Designing a minibinder against an Acinetobacter YafO family toxin

The target is a type II toxin-antitoxin system YafO family toxin from Acinetobacter.

Target sequence: MLIYKQASRNREHPAPSRNVQERDQPASEYFGRDRFDKFSKNAQKEEIQHVHLRQEDSIWEDEEGYGYAQWHCTSDSYLVYSYFKYKNDHYYYLIEFFGESAHSLYEKKTEKFIQCAKDFRFKKLKELENNNDKLR

Starting binder: MSEEEEKENLRIEGIFHRITRYLMRVYGLNSEEALELAVELLKELPGENSKESIEEIDENARKFRERLRRP

Every structure and binding outcome described here is computed, and none has been measured in an experiment.

1. What does I15K/L42A do to the starting binder, where I15 in helix 1 rests against target L94 and E96, and L42 in helix 2 also touches target L94? Prediction: The pair is strongly deleterious, and the starting design remains the incumbent. No reliable bound arrangement emerges. Adding a charge and trimming a leucine may spoil the hydrophobic cover over target L94, but the two effects cannot be separated.

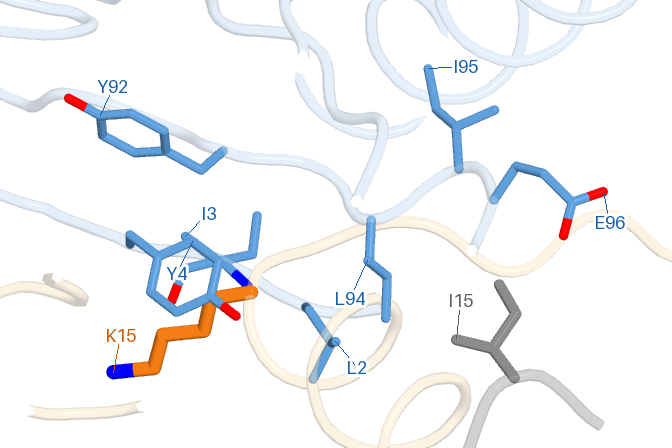
The I15K site near target Y92, L94, I95 and E96 in superimposed designs, with the old side chain gray, the new one orange and target residues blue. Only one of the repeated predictions is pictured each time, with dashes for its possible hydrogen bonds; the text goes by what most predictions agree on, which may be fewer bonds.

2. Binder P46 leans on target Y92, while binder S53 in helix 3 only grazes target Y4. How does P46A/S53A fare? Prediction: This candidate is expected to bind better and becomes the incumbent. A46 skims target L2, Y4 and K5, and A53 settles against target L2. Binder E5 gains a salt bridge to target K123, while binder L42 loses its contact with target L94. Alanine suits helices and may help seat this region beside the target's N-terminus, though neither swap can be credited alone.

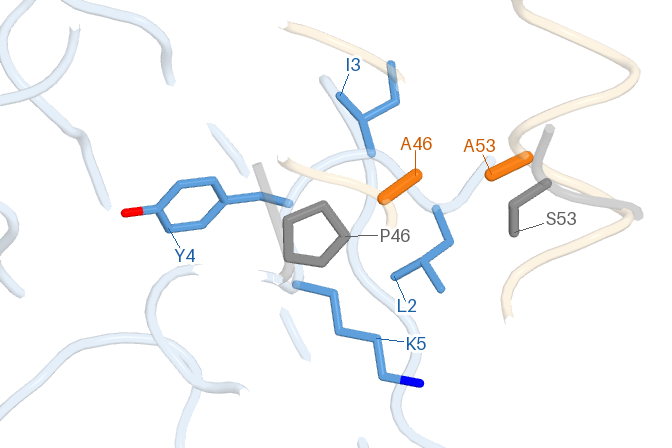
P46A/S53A in superimposed designs, beside target L2, I3, Y4 and K5.

3. What follows from E5D/R18D, given that binder E5 pairs with target K123, and binder R18 both forms a salt bridge with target E96 and hydrogen bonds to the target's F97 backbone? Prediction: Modelled affinity decreases. D5 keeps its salt bridge, but D18 merely rests on F97. The loss of arginine's polar contacts is a plausible cause, although both swaps could contribute.

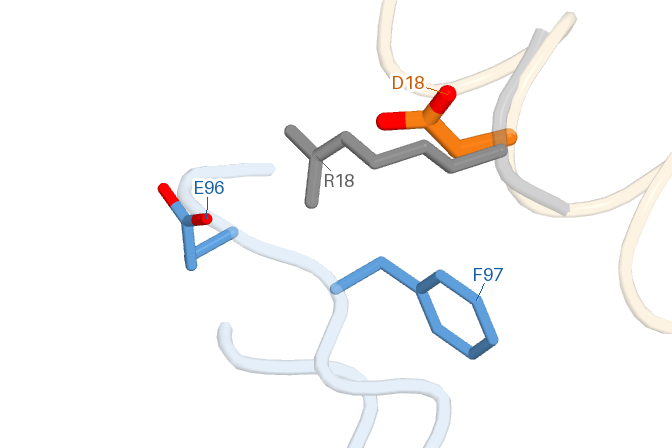
The R18D swap next to target E96 and F97.

4. Binder L41 in helix 2 lies against target Y30 and F31. What happens when L41F brings another ring to this aromatic patch? Prediction: The swap is deleterious. F41 touches the same pair, and binder E44 and A46 gain contacts with target S28 and Y4, respectively, but binder Y22 loses a hydrogen bond to target S77. The bulkier ring may subtly alter how the helices sit.

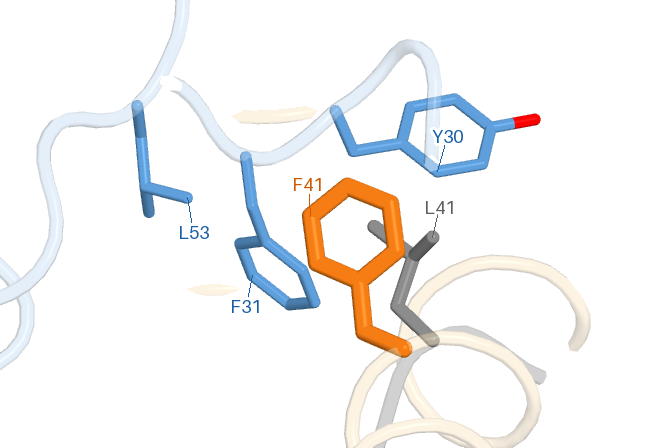
L41F with target Y30, F31 and L53.

5. In binder helix 1, R25 forms a salt bridge with target E56 and hydrogen bonds to the target's G99 backbone, while Y27 touches target Y30 and R54. What is the effect of R25Q/Y27R? Prediction: The candidate is expected to bind far worse. It cannot be placed on the target with confidence. Removing a charge pair and putting an arginine near target R54 could each be responsible.

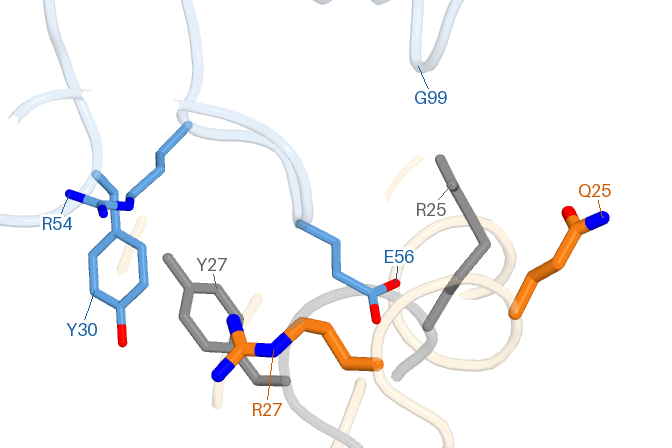
R25Q/Y27R among target Y30, R54, E56 and G99.

6. How does R18S, a small polar replacement, compare with the binder arginine that holds target E96 and the F97 backbone? Prediction: Computed affinity decreases sharply. S18 touches F97 but makes neither polar link. Binder Y22 also loses contacts with target L53 and S77, and binder R25 loses its salt bridge to target E56, suggesting that R18 helps position this stretch of helix.

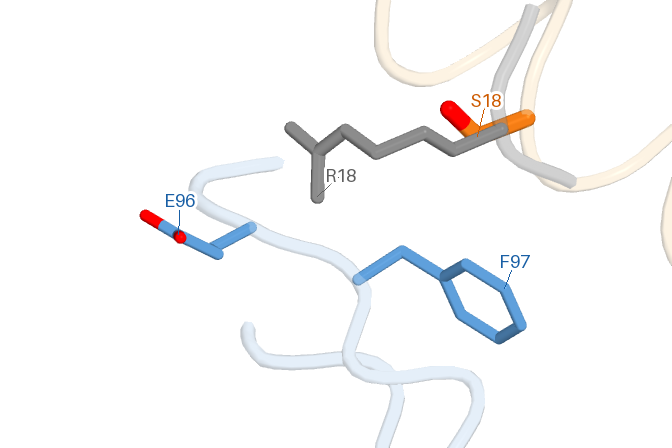
R18S alongside target E96 and F97.

7. Binder E8 in helix 1 lies against target Y93 and hydrogen bonds to it. What does the nonpolar swap E8L do? Prediction: It is highly harmful. L8 still touches Y93, but its side chain cannot hydrogen bond. The binder shifts, and its R25 loses the salt bridge to target E56. Glutamate's polar tip probably helps align the helix.

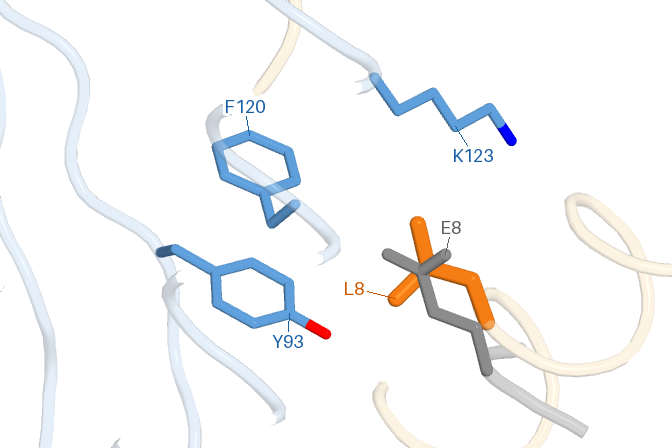
E8L with target Y93, F120 and K123.

8. What if R18L puts a helix-friendly hydrophobic residue where the binder's arginine engages target E96 and F97? Prediction: Modelled binding is much worse, with no dependable pose to inspect. Leucine's side chain offers neither a positive charge nor a hydrogen bond donor, which likely leaves these target groups without a partner.

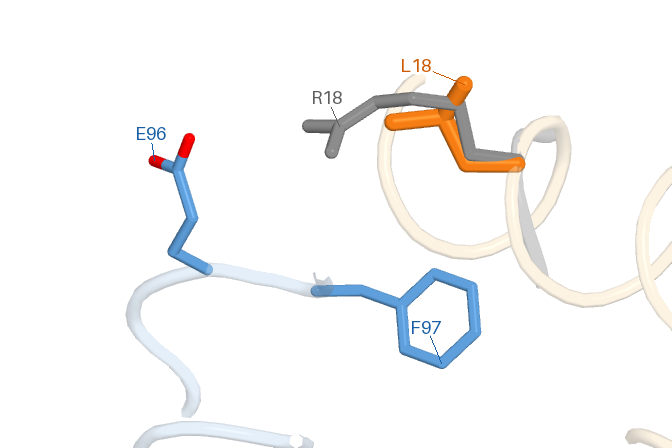
The R18L site beside target E96 and F97.

9. Binder Y22 in helix 1 nestles among target L53, S77, F97 and G99, hydrogen bonding to S77 and the target's R54 backbone. What comes of removing its hydroxyl with Y22F? Prediction: Computed affinity increases greatly, and this candidate becomes the incumbent. F22 gives up those hydrogen bonds but keeps the packing and adds target Q55. Binder E8 gains a hydrogen bond to the target's M1 backbone, binder E44 gains one to target S28, and binder R11 reaches target C116. The binder's E5 salt bridge disappears, as does the packing of its E8 against target Y93. Burying a hydroxyl means stripping away water, and its bonds here may not have repaid that cost.

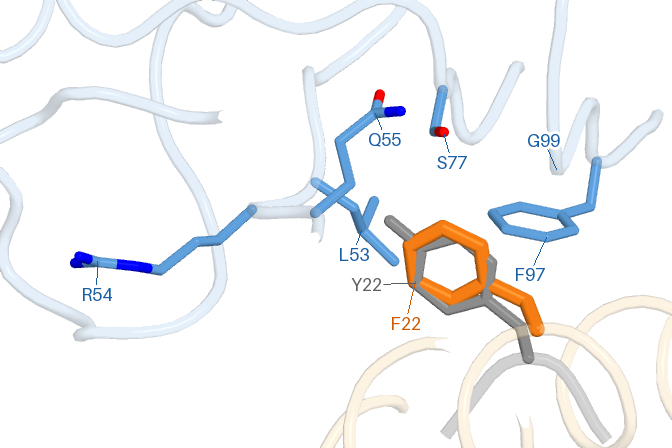
Y22F surrounded by target L53, R54, Q55, S77, F97 and G99.

10. With binder E8 now hydrogen bonding to both target Y93 and the target's M1 backbone, how does E8I perform? Prediction: The swap is deleterious. I8 has no consistent contact with the target, the binder moves, and its I12 parts from target M1. As with leucine, the likely problem is a side chain unable to accept hydrogen bonds.

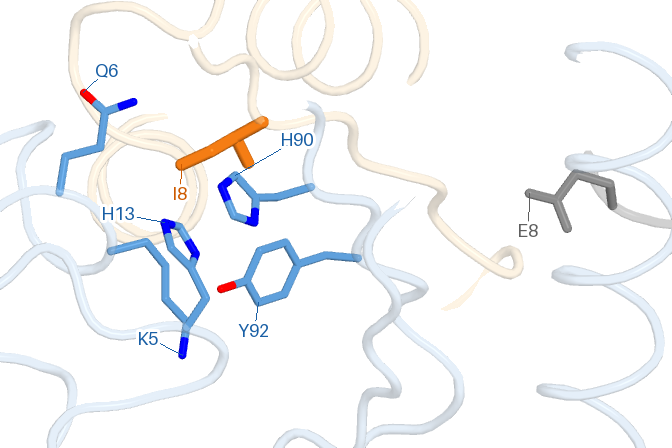
E8I in superimposed designs, with target K5, Q6, H13, H90 and Y92.

11. Binder A46 only brushes target I3, Y4, K5 and Q6. What does the longer reach of A46R bring? Prediction: This candidate is expected to bind worse. R46 lies against target Y92 and hydrogen bonds to its backbone, while binder E8 and L45 gain packing on target Y93 and L79, respectively. However, binder R11 leaves target C116, and binder E44 loses its bond to target S28. These mixed changes do not clearly explain the result.

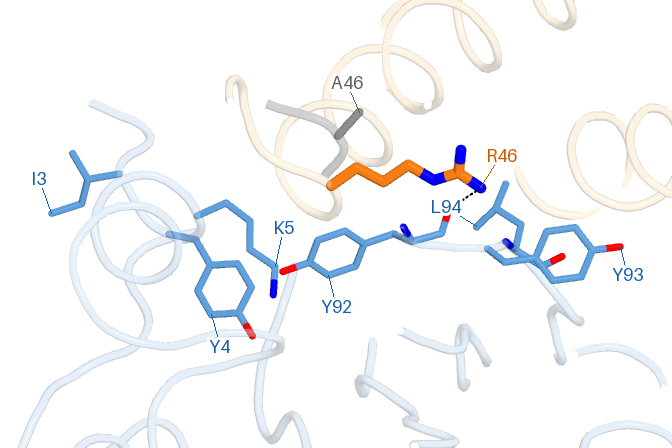
A46R near target I3, Y4, K5, Y92, Y93 and L94.

12. Binder E44 in helix 2 hydrogen bonds to target S28. Does shortening it with E44D matter? Prediction: The swap is about neutral, and the incumbent keeps E44. D44 loses the bond and makes only glancing contact with target I3, S28 and F31, so that bond probably contributes little.

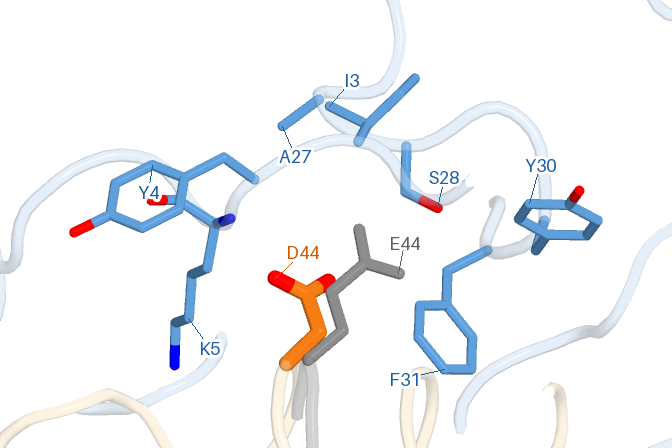
E44D with target I3, A27, S28, Y30 and F31.

13. Binder I12 in helix 1 sits against target M1. How does enlarging it with I12F turn out? Prediction: Modelled affinity decreases. F12 keeps M1 and adds target L94, and binder E8 regains packing on target Y93. The contacts alone do not account for the decline, though the ring may fit less comfortably.

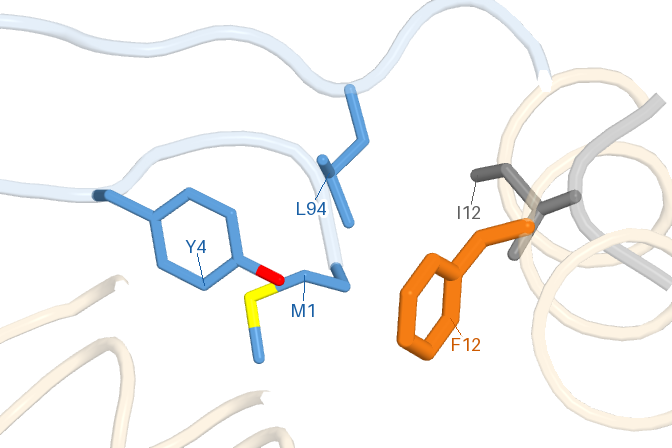
I12F next to target M1, Y4 and L94.

14. What about R18F, which offers an aromatic ring where the binder's arginine bonds to target E96 and the F97 backbone? Prediction: It is strongly deleterious, and no convincing complex forms in the model. Any packing against F97 presumably cannot replace the polar interactions.

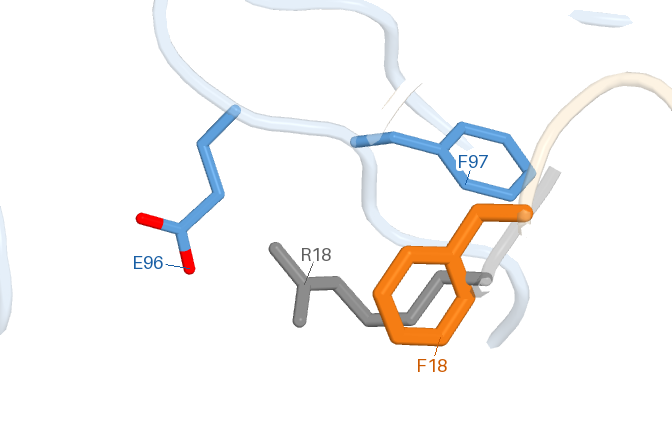
R18F shown with target E96 and F97.

15. How does R18P fare, trading the same links to target E96 and F97 for a proline within binder helix 1? Prediction: The swap is harmful. P18 touches F97 without either polar link. Binder R11 loses target C116 and its bond to the target's I95 backbone, and binder I12 loses target M1, while binder E56 and N60 gain contacts with target I3 and M1, respectively. Arginine's missing bonds again seem the likely cause, but it is unclear why proline, which usually disrupts helices, costs less than phenylalanine.

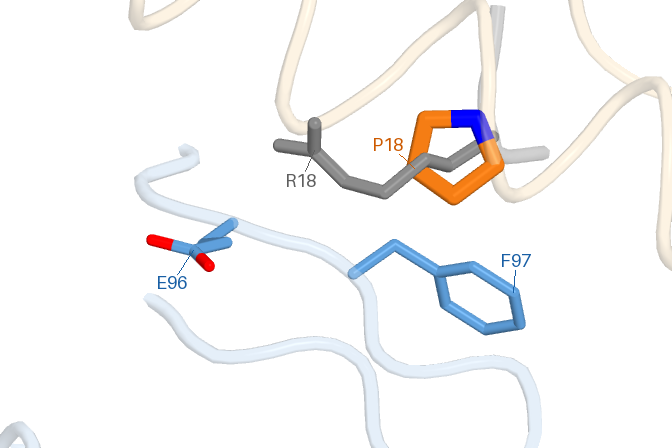
The R18P swap by target E96 and F97.

16. Binder E8 hydrogen bonds to target M1 and Y93, and binder I12 also touches that methionine. What does E8Y/I12Y do on these neighboring helical turns? Prediction: Computed affinity decreases steeply, leaving no trustworthy pose. Two large rings may crowd the target's N-terminus while removing a useful carboxylate, though their separate effects are unknown.

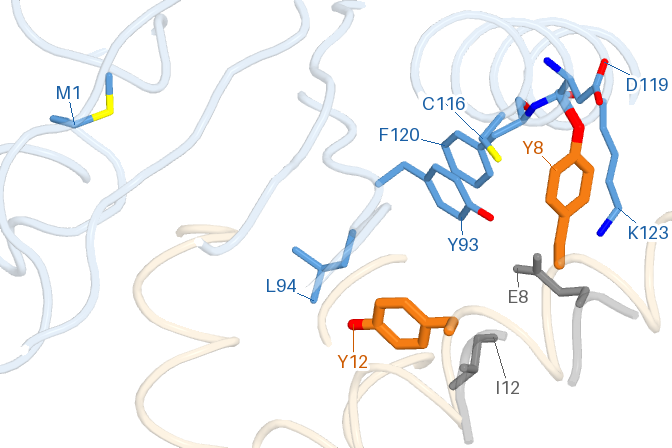
E8Y/I12Y near target M1, Y93, L94, C116 and F120.

The best design overall is candidate 9, which carries Y22F/P46A/S53A and is predicted to bind far better than the start, with a confidently modelled interface.

Final binder: MSEEEEKENLRIEGIFHRITRFLMRVYGLNSEEALELAVELLKELAGENSKEAIEEIDENARKFRERLRRP

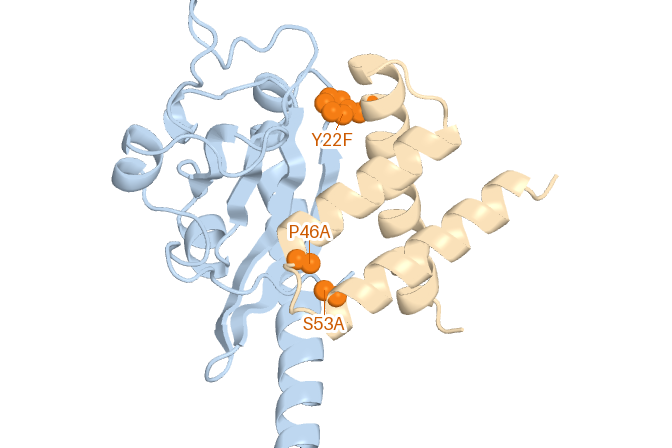
The whole final complex, with the target pale blue, the binder pale orange and the Y22F/P46A/S53A side chains as orange spheres.

What does this target want from a binder? The predictions favor a first helix with well-placed polar anchors. Binder R18 engages target E96 and the F97 backbone, and every candidate replacing it fares worse. Binder E8 bonds to target M1 and Y93 and is preferred over leucine or isoleucine. At binder position 22, phenylalanine is much preferred to tyrosine against target L53 and F97. Binder R11 also bonds to the target's L94 and I95 backbone, though no swap tests its importance.

Around these anchors, the predictions favor aliphatic side chains at binder I12 and L41, facing target M1 and the target's Y30 and F31, respectively. Keeping binder I15, R25, Y27 and L42, and placing alanines at 46 and 53, is supported only by paired swaps. Binder position 44 tolerates either acidic residue. The changes to avoid are removing the charged anchors, enlarging binder positions 12 or 41 to aromatic rings, and putting arginine at 46, even where the larger side chain adds contacts.